The target was an HTH merR-type domain-containing protein from Bacillota, possibly just one domain of it.

Target sequence: MNIQAVSKKYGVSSDTLRYWERVGVIPPVTRNASGYRDYTPEDENWVHFTQCMRNAGVSIDILIEYTTLMMEGKQTIAARQSLLEEQRDKLQDQIDKLAAARDRLNGKLDGYAERMANLDESKYRKTK

Starting nanobody, numbered sequentially along the chain: DVQLVESGGGLVQPGGSLRLSCAYSGSISSFFIMDWYRQAPGKERELVAGIVVNIRSGADSTNYADSVKGRFTISRDSAKNTVYLQMNSLKPEDTAVYYCNALVLRGTDAYSYWGQGTQVTVSS

Structure prediction before any mutation:
Amino acid sequence: MNIQAVSKKYGVSSDTLRYWERVGVIPPVTRNASGYRDYTPEDENWVHFTQCMRNAGVSIDILIEYTTLMMEGKQTIAARQSLLEEQRDKLQDQIDKLAAARDRLNGKLDGYAERMANLDESKYRKTK
Amino acid sequence: DVQLVESGGGLVQPGGSLRLSCAYSGSISSFFIMDWYRQAPGKERELVAGIVVNIRSGADSTNYADSVKGRFTISRDSAKNTVYLQMNSLKPEDTAVYYCNALVLRGTDAYSYWGQGTQVTVSS
Repeated sequence: MNIQAVSKKYGVSSDTLRYWERVGVIPPVTRNASGYRDYTPEDENWVHFTQCMRNAGVSIDILIEYTTLMMEGKQTIAARQSLLEEQRDKLQDQIDKLAAARDRLNGKLDGYAERMANLDESKYRKTK
Repeated sequence: DVQLVESGGGLVQPGGSLRLSCAYSGSISSFFIMDWYRQAPGKERELVAGIVVNIRSGADSTNYADSVKGRFTISRDSAKNTVYLQMNSLKPEDTAVYYCNALVLRGTDAYSYWGQGTQVTVSS
């Protein structure tokens, strides 16, 4: 799959795909006989994983470290697991904070229109 | 947003030397890519040399086209917001317009910026 097709499929610009490869966020992409990028299903999996992680706020430095460890061989599996577990825990913290805020809004919305229709709002109005 | 200005081109005899400068300004991250491309008349633009700049660590990485390895050196001076291309042992086939290109991350997306180019002519 060429870079334009990958860009369309995953919603990642061609410049971003080139950037990720150059800085080492994703491994070197497979090239065809003419020297153009020809993404394999494995290359596409790296693009998709990276897109998901970047959209969730995972830093470039963390993704470079992960990819570097992957390319060093199986002796790094434990280090890779620790890295991913740390990022998962950070994401869980964010989920918990967002869920708490959503739950507070749900409580505020419960009966809101009726409660506010009966409330004297004069103290919140500006006098002109 | 990001502006690039090349300088240092000119006319030089074969075997001579030139140093090109690419001054960059605007919002640029501490981790970006700066490349030198060249385009001769009737030819496609080709990558000459590149540098991945990491201002925080200083651990830059460089790459070169085979045709310029050992003759050209890319470097940077971040205090001056400038990337250099030192061109030694120049040949007539190095004659081209030389462009700098920046690839800069903004949030999740990267953006490409180009300078206007500087002419290098190698002629006896």

All structures and binding effects described here were predicted by computation, and none was measured in a laboratory.

The first variant carried F to Y at position 31, G to D at 50, I to L at 51 and A to V at 110, which together seemed to hurt predicted binding. In CDR1, the binder's F31 had packed against target V23, I60 and I64 and made a backbone hydrogen bond to Y19, whereas Y31 only grazed Y19. Binder V110 lost the backbone hydrogen bond to target T16. The new D50 formed a salt bridge with target R22, but binder D35 and N63 lost their bonds to that arginine, and binder L103 came off target R18. One new charge pair apparently could not repay these losses.

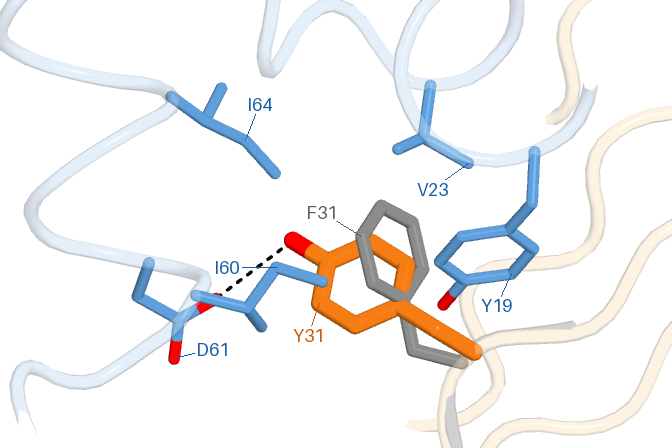
F to Y at position 31 near target Y19, V23, I60 and I64, with the old side chain gray, the new one orange and target residues blue. Only one of the repeated predictions is pictured each time, with dashes for its possible hydrogen bonds; the text goes by what most predictions agree on, which may be fewer bonds.

The variant with L to E at position 105 was predicted to be affinity-preserving. This CDR3 leucine had lain against target Y19 and I60. Glutamate kept Y19 and exchanged I60 for a salt bridge with target R54, which suggested a roughly even trade of hydrophobic contact for charge pairing. Elsewhere, binder V52 gained packing against target V23 as F31 lost it. The starting design remained the running best.

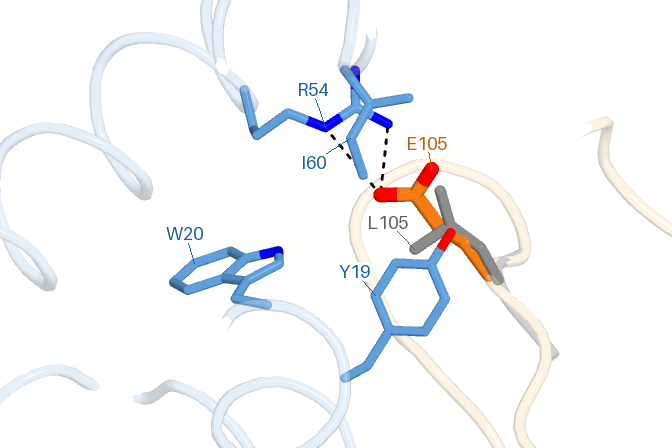
L to E at position 105, with target Y19, W20, R54 and I60.

I to R at position 51, L to R at 103, L to Q at 105 and T to K at 108 were computed against the running best, and the outcome was strongly negative for binding. No reliable bound arrangement emerged. Binder L103 had packed against target D15, R18 and Y19, and T108 against target R54. Adding positive charges near these arginines may have been unfavorable, though no replacement was isolated.

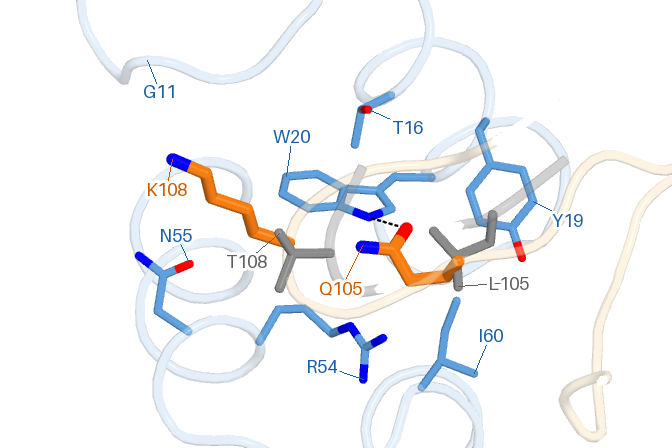
L to Q at position 105 and T to K at 108, with target residues including Y19, R54, N55 and I60.

Applied to this binder, G to Y at position 50 was predicted to be highly detrimental to binding. The CDR2 glycine had only brushed target R22, and with tyrosine the complex could not be modelled with confidence. A large ring probably did not fit near the spot where binder D35 and N63 held that arginine.

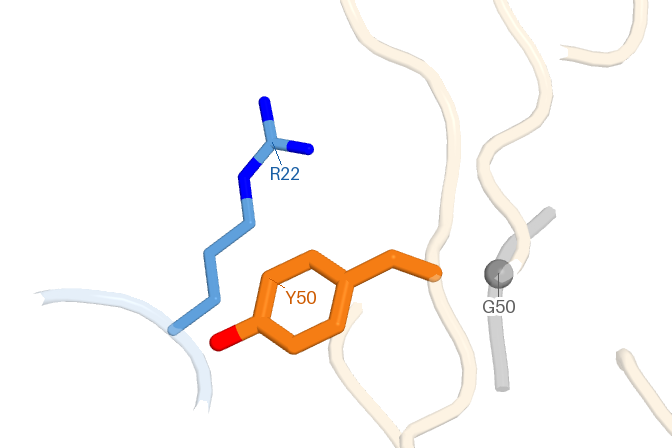
G to Y at position 50, with target R22.

L to Y at position 103 seemed to hurt binding in the prediction. Leucine in this CDR3 position had rested against target D15, R18 and Y19, but tyrosine kept only D15. The longer, flatter side chain appeared to match this stretch of helix less well than a branched aliphatic one.

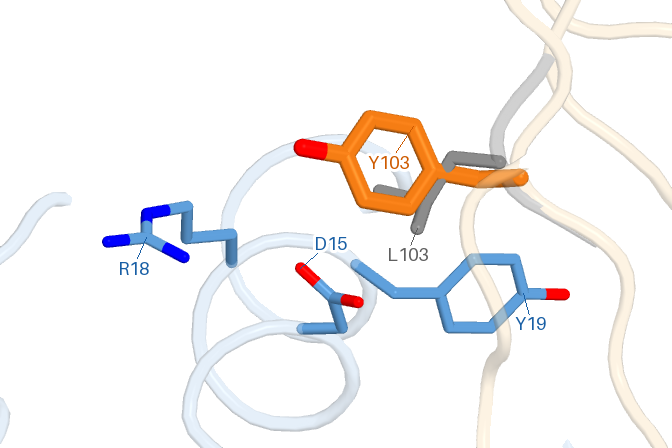
L to Y at position 103, with target D15, R18 and Y19.

The variant with D to E at position 35, V to E at 52, G to L at 107 and S to K at 112 was modelled as sharply affinity-lowering. It gave no dependable pose to inspect. Binder D35 had formed a salt bridge with target R22, and G107 a backbone hydrogen bond to target R54. Lengthening the acid or adding bulk at the glycine could have disturbed either, but the cause stayed unresolved.

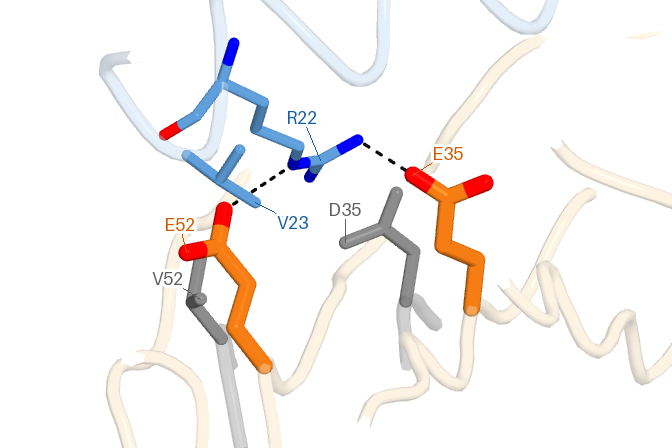
V to E at position 52 and D to E at 35, with target R22 and V23.

For F to R at position 31, the computed outcome against the running best was positive for binding. Arginine kept the backbone hydrogen bond to target Y19 and the packing against V23 and I64, gave up I60, and added a salt bridge with target D61. Its long aliphatic stem could evidently do much of the ring's work while the charged tip reached an acid beside the hydrophobic patch. This variant became the running best.

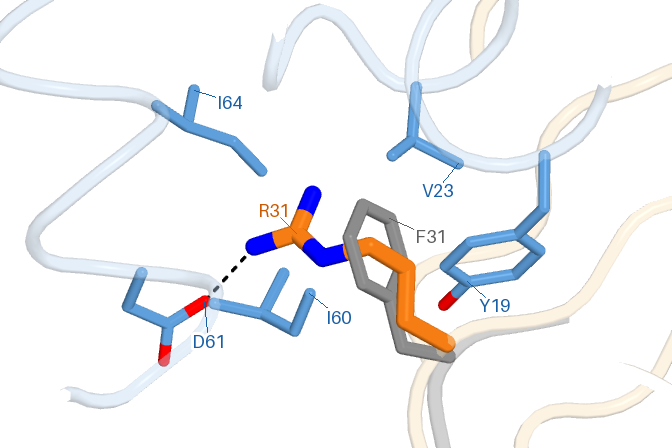
F to R at position 31, with target Y19, V23, I60, D61 and I64.

Together, I to F at position 33, D to L at 35, Y to R at 111 and S to V at 112 were predicted to be very detrimental to binding. The binder could not be placed reliably. Its I33 had fitted against target Y19, R22 and V23, while Y111 and S112 had only skimmed target D15. Leucine at 35 could not form the salt bridge with R22, and a ring at 33 might have crowded the same area, so either could have contributed.

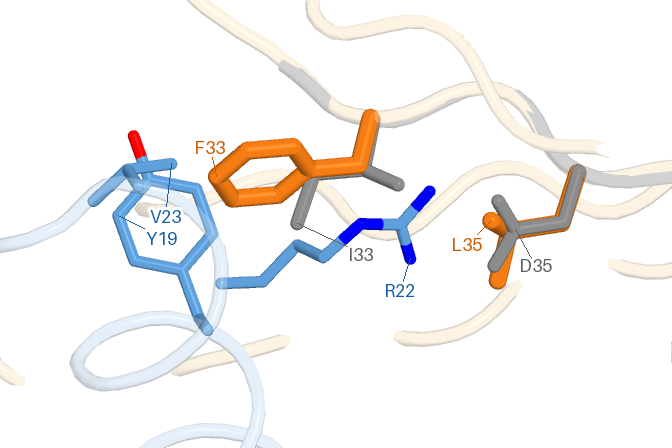
I to F at position 33 and D to L at 35, laid onto the earlier design's pose, with target Y19, R22 and V23.

L to A at position 105 appeared to weaken predicted binding. Alanine still lay against target Y19 but no longer reached I60. Glutamate had also lost I60, yet had gained a salt bridge in return. The position therefore seemed to need a side chain long enough to find a partner beyond Y19.

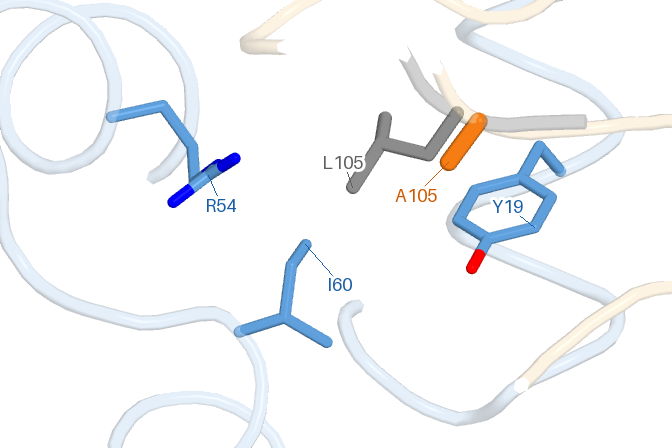
L to A at position 105, with target Y19, R54 and I60.

The variant with R to S at position 31, G to D at 107, T to V at 108 and A to V at 110 came out as strongly affinity-lowering in the computation. Its pose was too uncertain to interpret. Serine could not supply the charge that binder R31 had offered target D61. The other replacements altered the CDR3 segment that had met target R54, T16 and Y19, so the damage could have arisen in either loop.

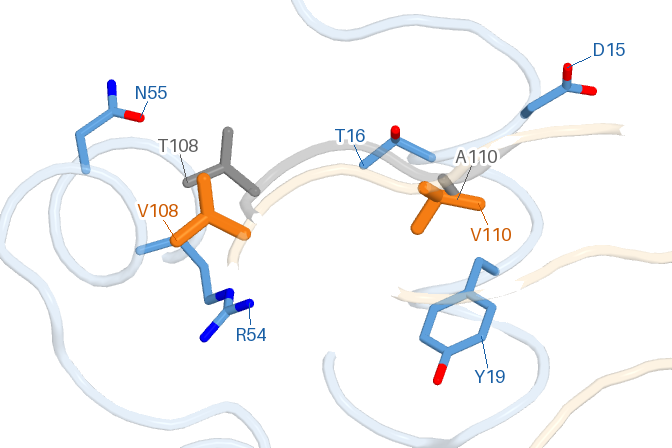
A to V at position 110 and T to V at 108, with target residues including T16, Y19 and R54.

I to R at position 33, V to L at 52, L to S at 103 and Y to I at 111 gave a computed outcome far below the running best for binding. No trustworthy complex was obtained. Binder I33, V52 and L103 had supplied hydrophobic packing along the target helix from D15 to V23. Arginine at 33 would have brought like charge close to target R22, and serine at 103 would have covered less surface, although neither was tested alone.

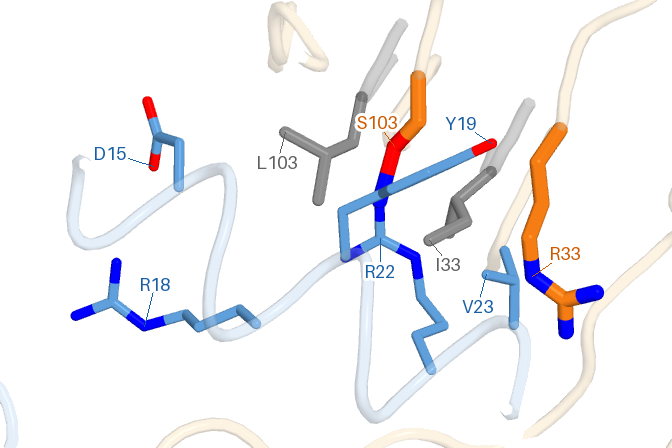
I to R at position 33 and L to S at 103, with target D15, R18, Y19, R22 and V23.

In this binder, L to F at position 103 was predicted to be severely detrimental to binding. Phenylalanine retained target D15 and Y19 but lost R18, as tyrosine had. Both results suggested that an aromatic ring was a poor shape here. The contacts did not explain why phenylalanine fared worse than tyrosine despite keeping Y19.

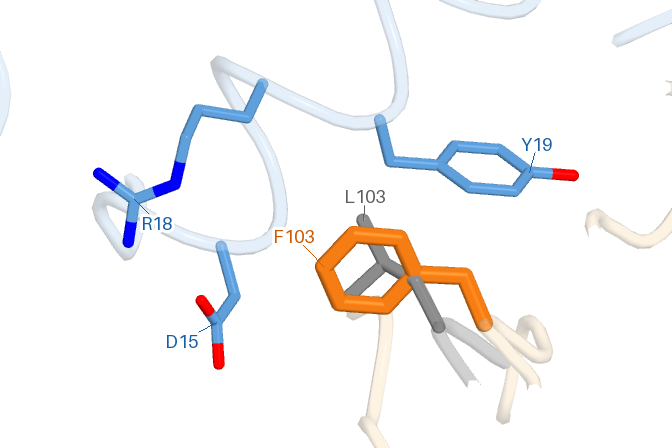
L to F at position 103, with target D15, R18 and Y19.

I to E at position 33, D to S at 35, G to S at 50 and L to W at 103 seemed to hurt predicted binding badly. No convincing pose was found. The variant removed the binder's acid at 35, which had paired with target R22, and put a charge where I33 had packed. It also placed a still larger ring at 103. Any of these might have been responsible.

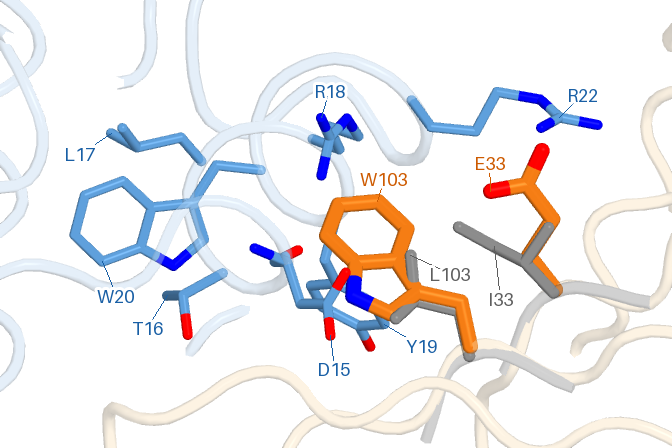
L to W at position 103 and I to E at 33, laid onto the earlier design's pose, with target residues including D15, R18, Y19 and R22.

The variant with I to L at position 28, I to V at 33, N to S at 54 and L to Q at 105 was computed to be affinity-preserving. Binder positions 28 and 54 made no lasting target contact before or after. The smaller V33 kept target R22 but lost Y19 and V23, while Q105 kept Y19 and I60 and added a hydrogen bond to target R54. Binder R56 gained a salt bridge with target D61, and S112 a backbone hydrogen bond to D15, as R31 slipped off V23. Gains and losses apparently balanced, and the replacements were not kept.

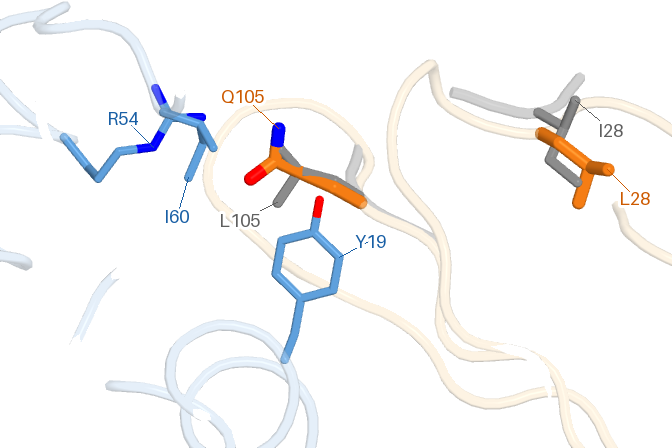
L to Q at position 105 and I to L at 28, with target Y19, R54 and I60.

Computed against the running best, D to N at position 109 was flat for binding. Both side chains only grazed target T16, so the charge at this CDR3 position seemed to matter little. Binder R31 lost its packing against target V23 without evident cost. The running best was unchanged.

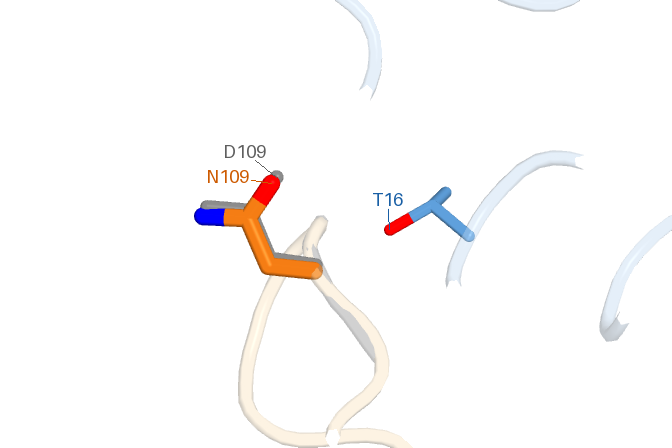
D to N at position 109, with target T16.

Applied together, I to V at position 33, N to D at 54, L to E at 105 and D to T at 109 were predicted to be beneficial for binding. Binder V33 kept target Y19 and R22 while releasing V23, and E105 again traded I60 for a salt bridge with target R54. Binder D54 had no consistent target contact, and T109 lightly touched target S13 and T16. Glutamate at 105 had been neutral alone in the starting design, so the gain could not be assigned to it or to any other single replacement. All four were carried forward in the new running best.

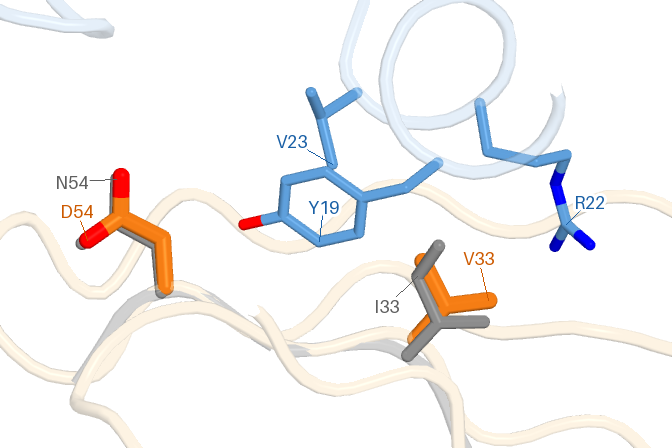
I to V at position 33 and N to D at 54, with target Y19, R22 and V23.

F to H at position 32, S to R at 57, E to Q at 105 and Y to K at 111 seemed to hurt binding as modelled. Binder Q105 hydrogen-bonded to target Y19 and regained I60, but gave up the salt bridge with R54. The other new side chains made only glancing contacts. Binder V33 also came off target Y19, and A110 lost its packing against T16. These losses may have outweighed the gains, though glutamine at 105 had appeared in a neutral variant and could not be blamed alone.

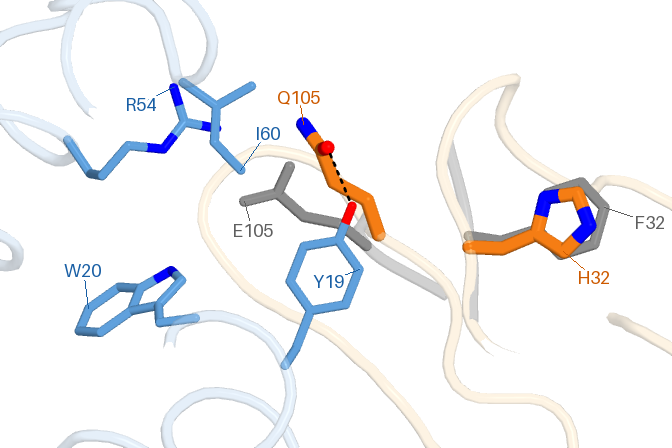
E to Q at position 105 and F to H at 32, with target Y19, W20, R54 and I60.

The variant with S to T at position 57 was predicted to be affinity-preserving. Neither side chain at this CDR2 position engaged the target steadily. The neighboring binder R56 gained a salt bridge with target D61, but this brought no clear benefit, and the replacement was not kept.

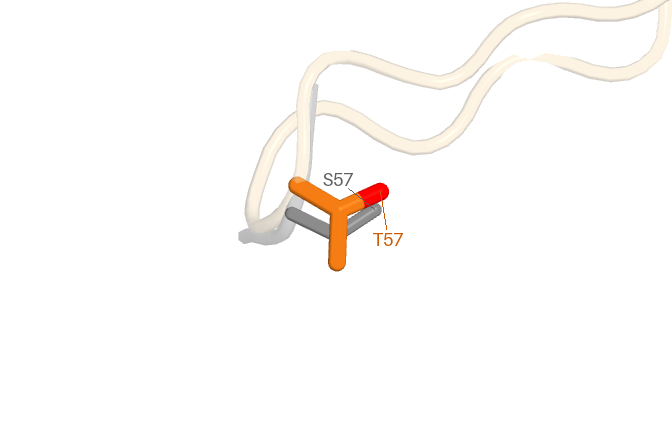
S to T at position 57, with no target residue close enough to be drawn.

The best design overall carried R31, V33, D54, E105 and T109. It was predicted to bind far better than the starting nanobody, and its interface was modelled with confidence.

Final sequence: DVQLVESGGGLVQPGGSLRLSCAYSGSISSRFVMDWYRQAPGKERELVAGIVVDIRSGADSTNYADSVKGRFTISRDSAKNTVYLQMNSLKPEDTAVYYCNALVERGTTAYSYWGQGTQVTVSS

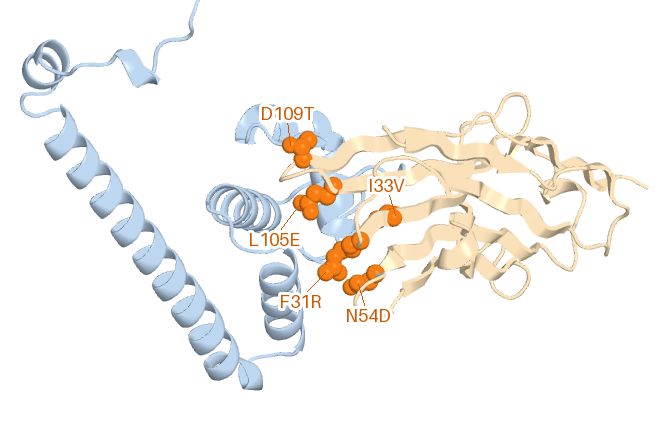
The whole final complex, with the target pale blue, the binder pale orange and the side chains that differ from the start as orange spheres.

The predictions favored a binder that surrounded target Y19 with close packing and met the nearby charges with opposite ones. Binder V33, L103, E105 and A110 all lay against Y19, and R31 bonded to it through the backbone. At position 31, the favored side chain was a long, positive one that covered target V23 and I64 and reached D61, the only replacement that improved predicted binding alone. Target R22 was held by binder D35 and N63, with compact aliphatic residues nearby at 33 and 52. Position 103 favored leucine, while 105 needed enough length to reach target I60 or R54. Binder G107 and T108 also engaged R54, and the backbones of A110 and S112 bonded to target T16 and D15.

The predictions disfavored aromatic rings at binder position 103, tyrosine at 50 and shortening 105 to alanine. Every variant that replaced D35, G107, T108 or A110 also fared poorly, although always alongside other replacements, so the case for keeping those residues was less direct. Conservative replacements at the peripheral positions 57 and 109 made little predicted difference on their own.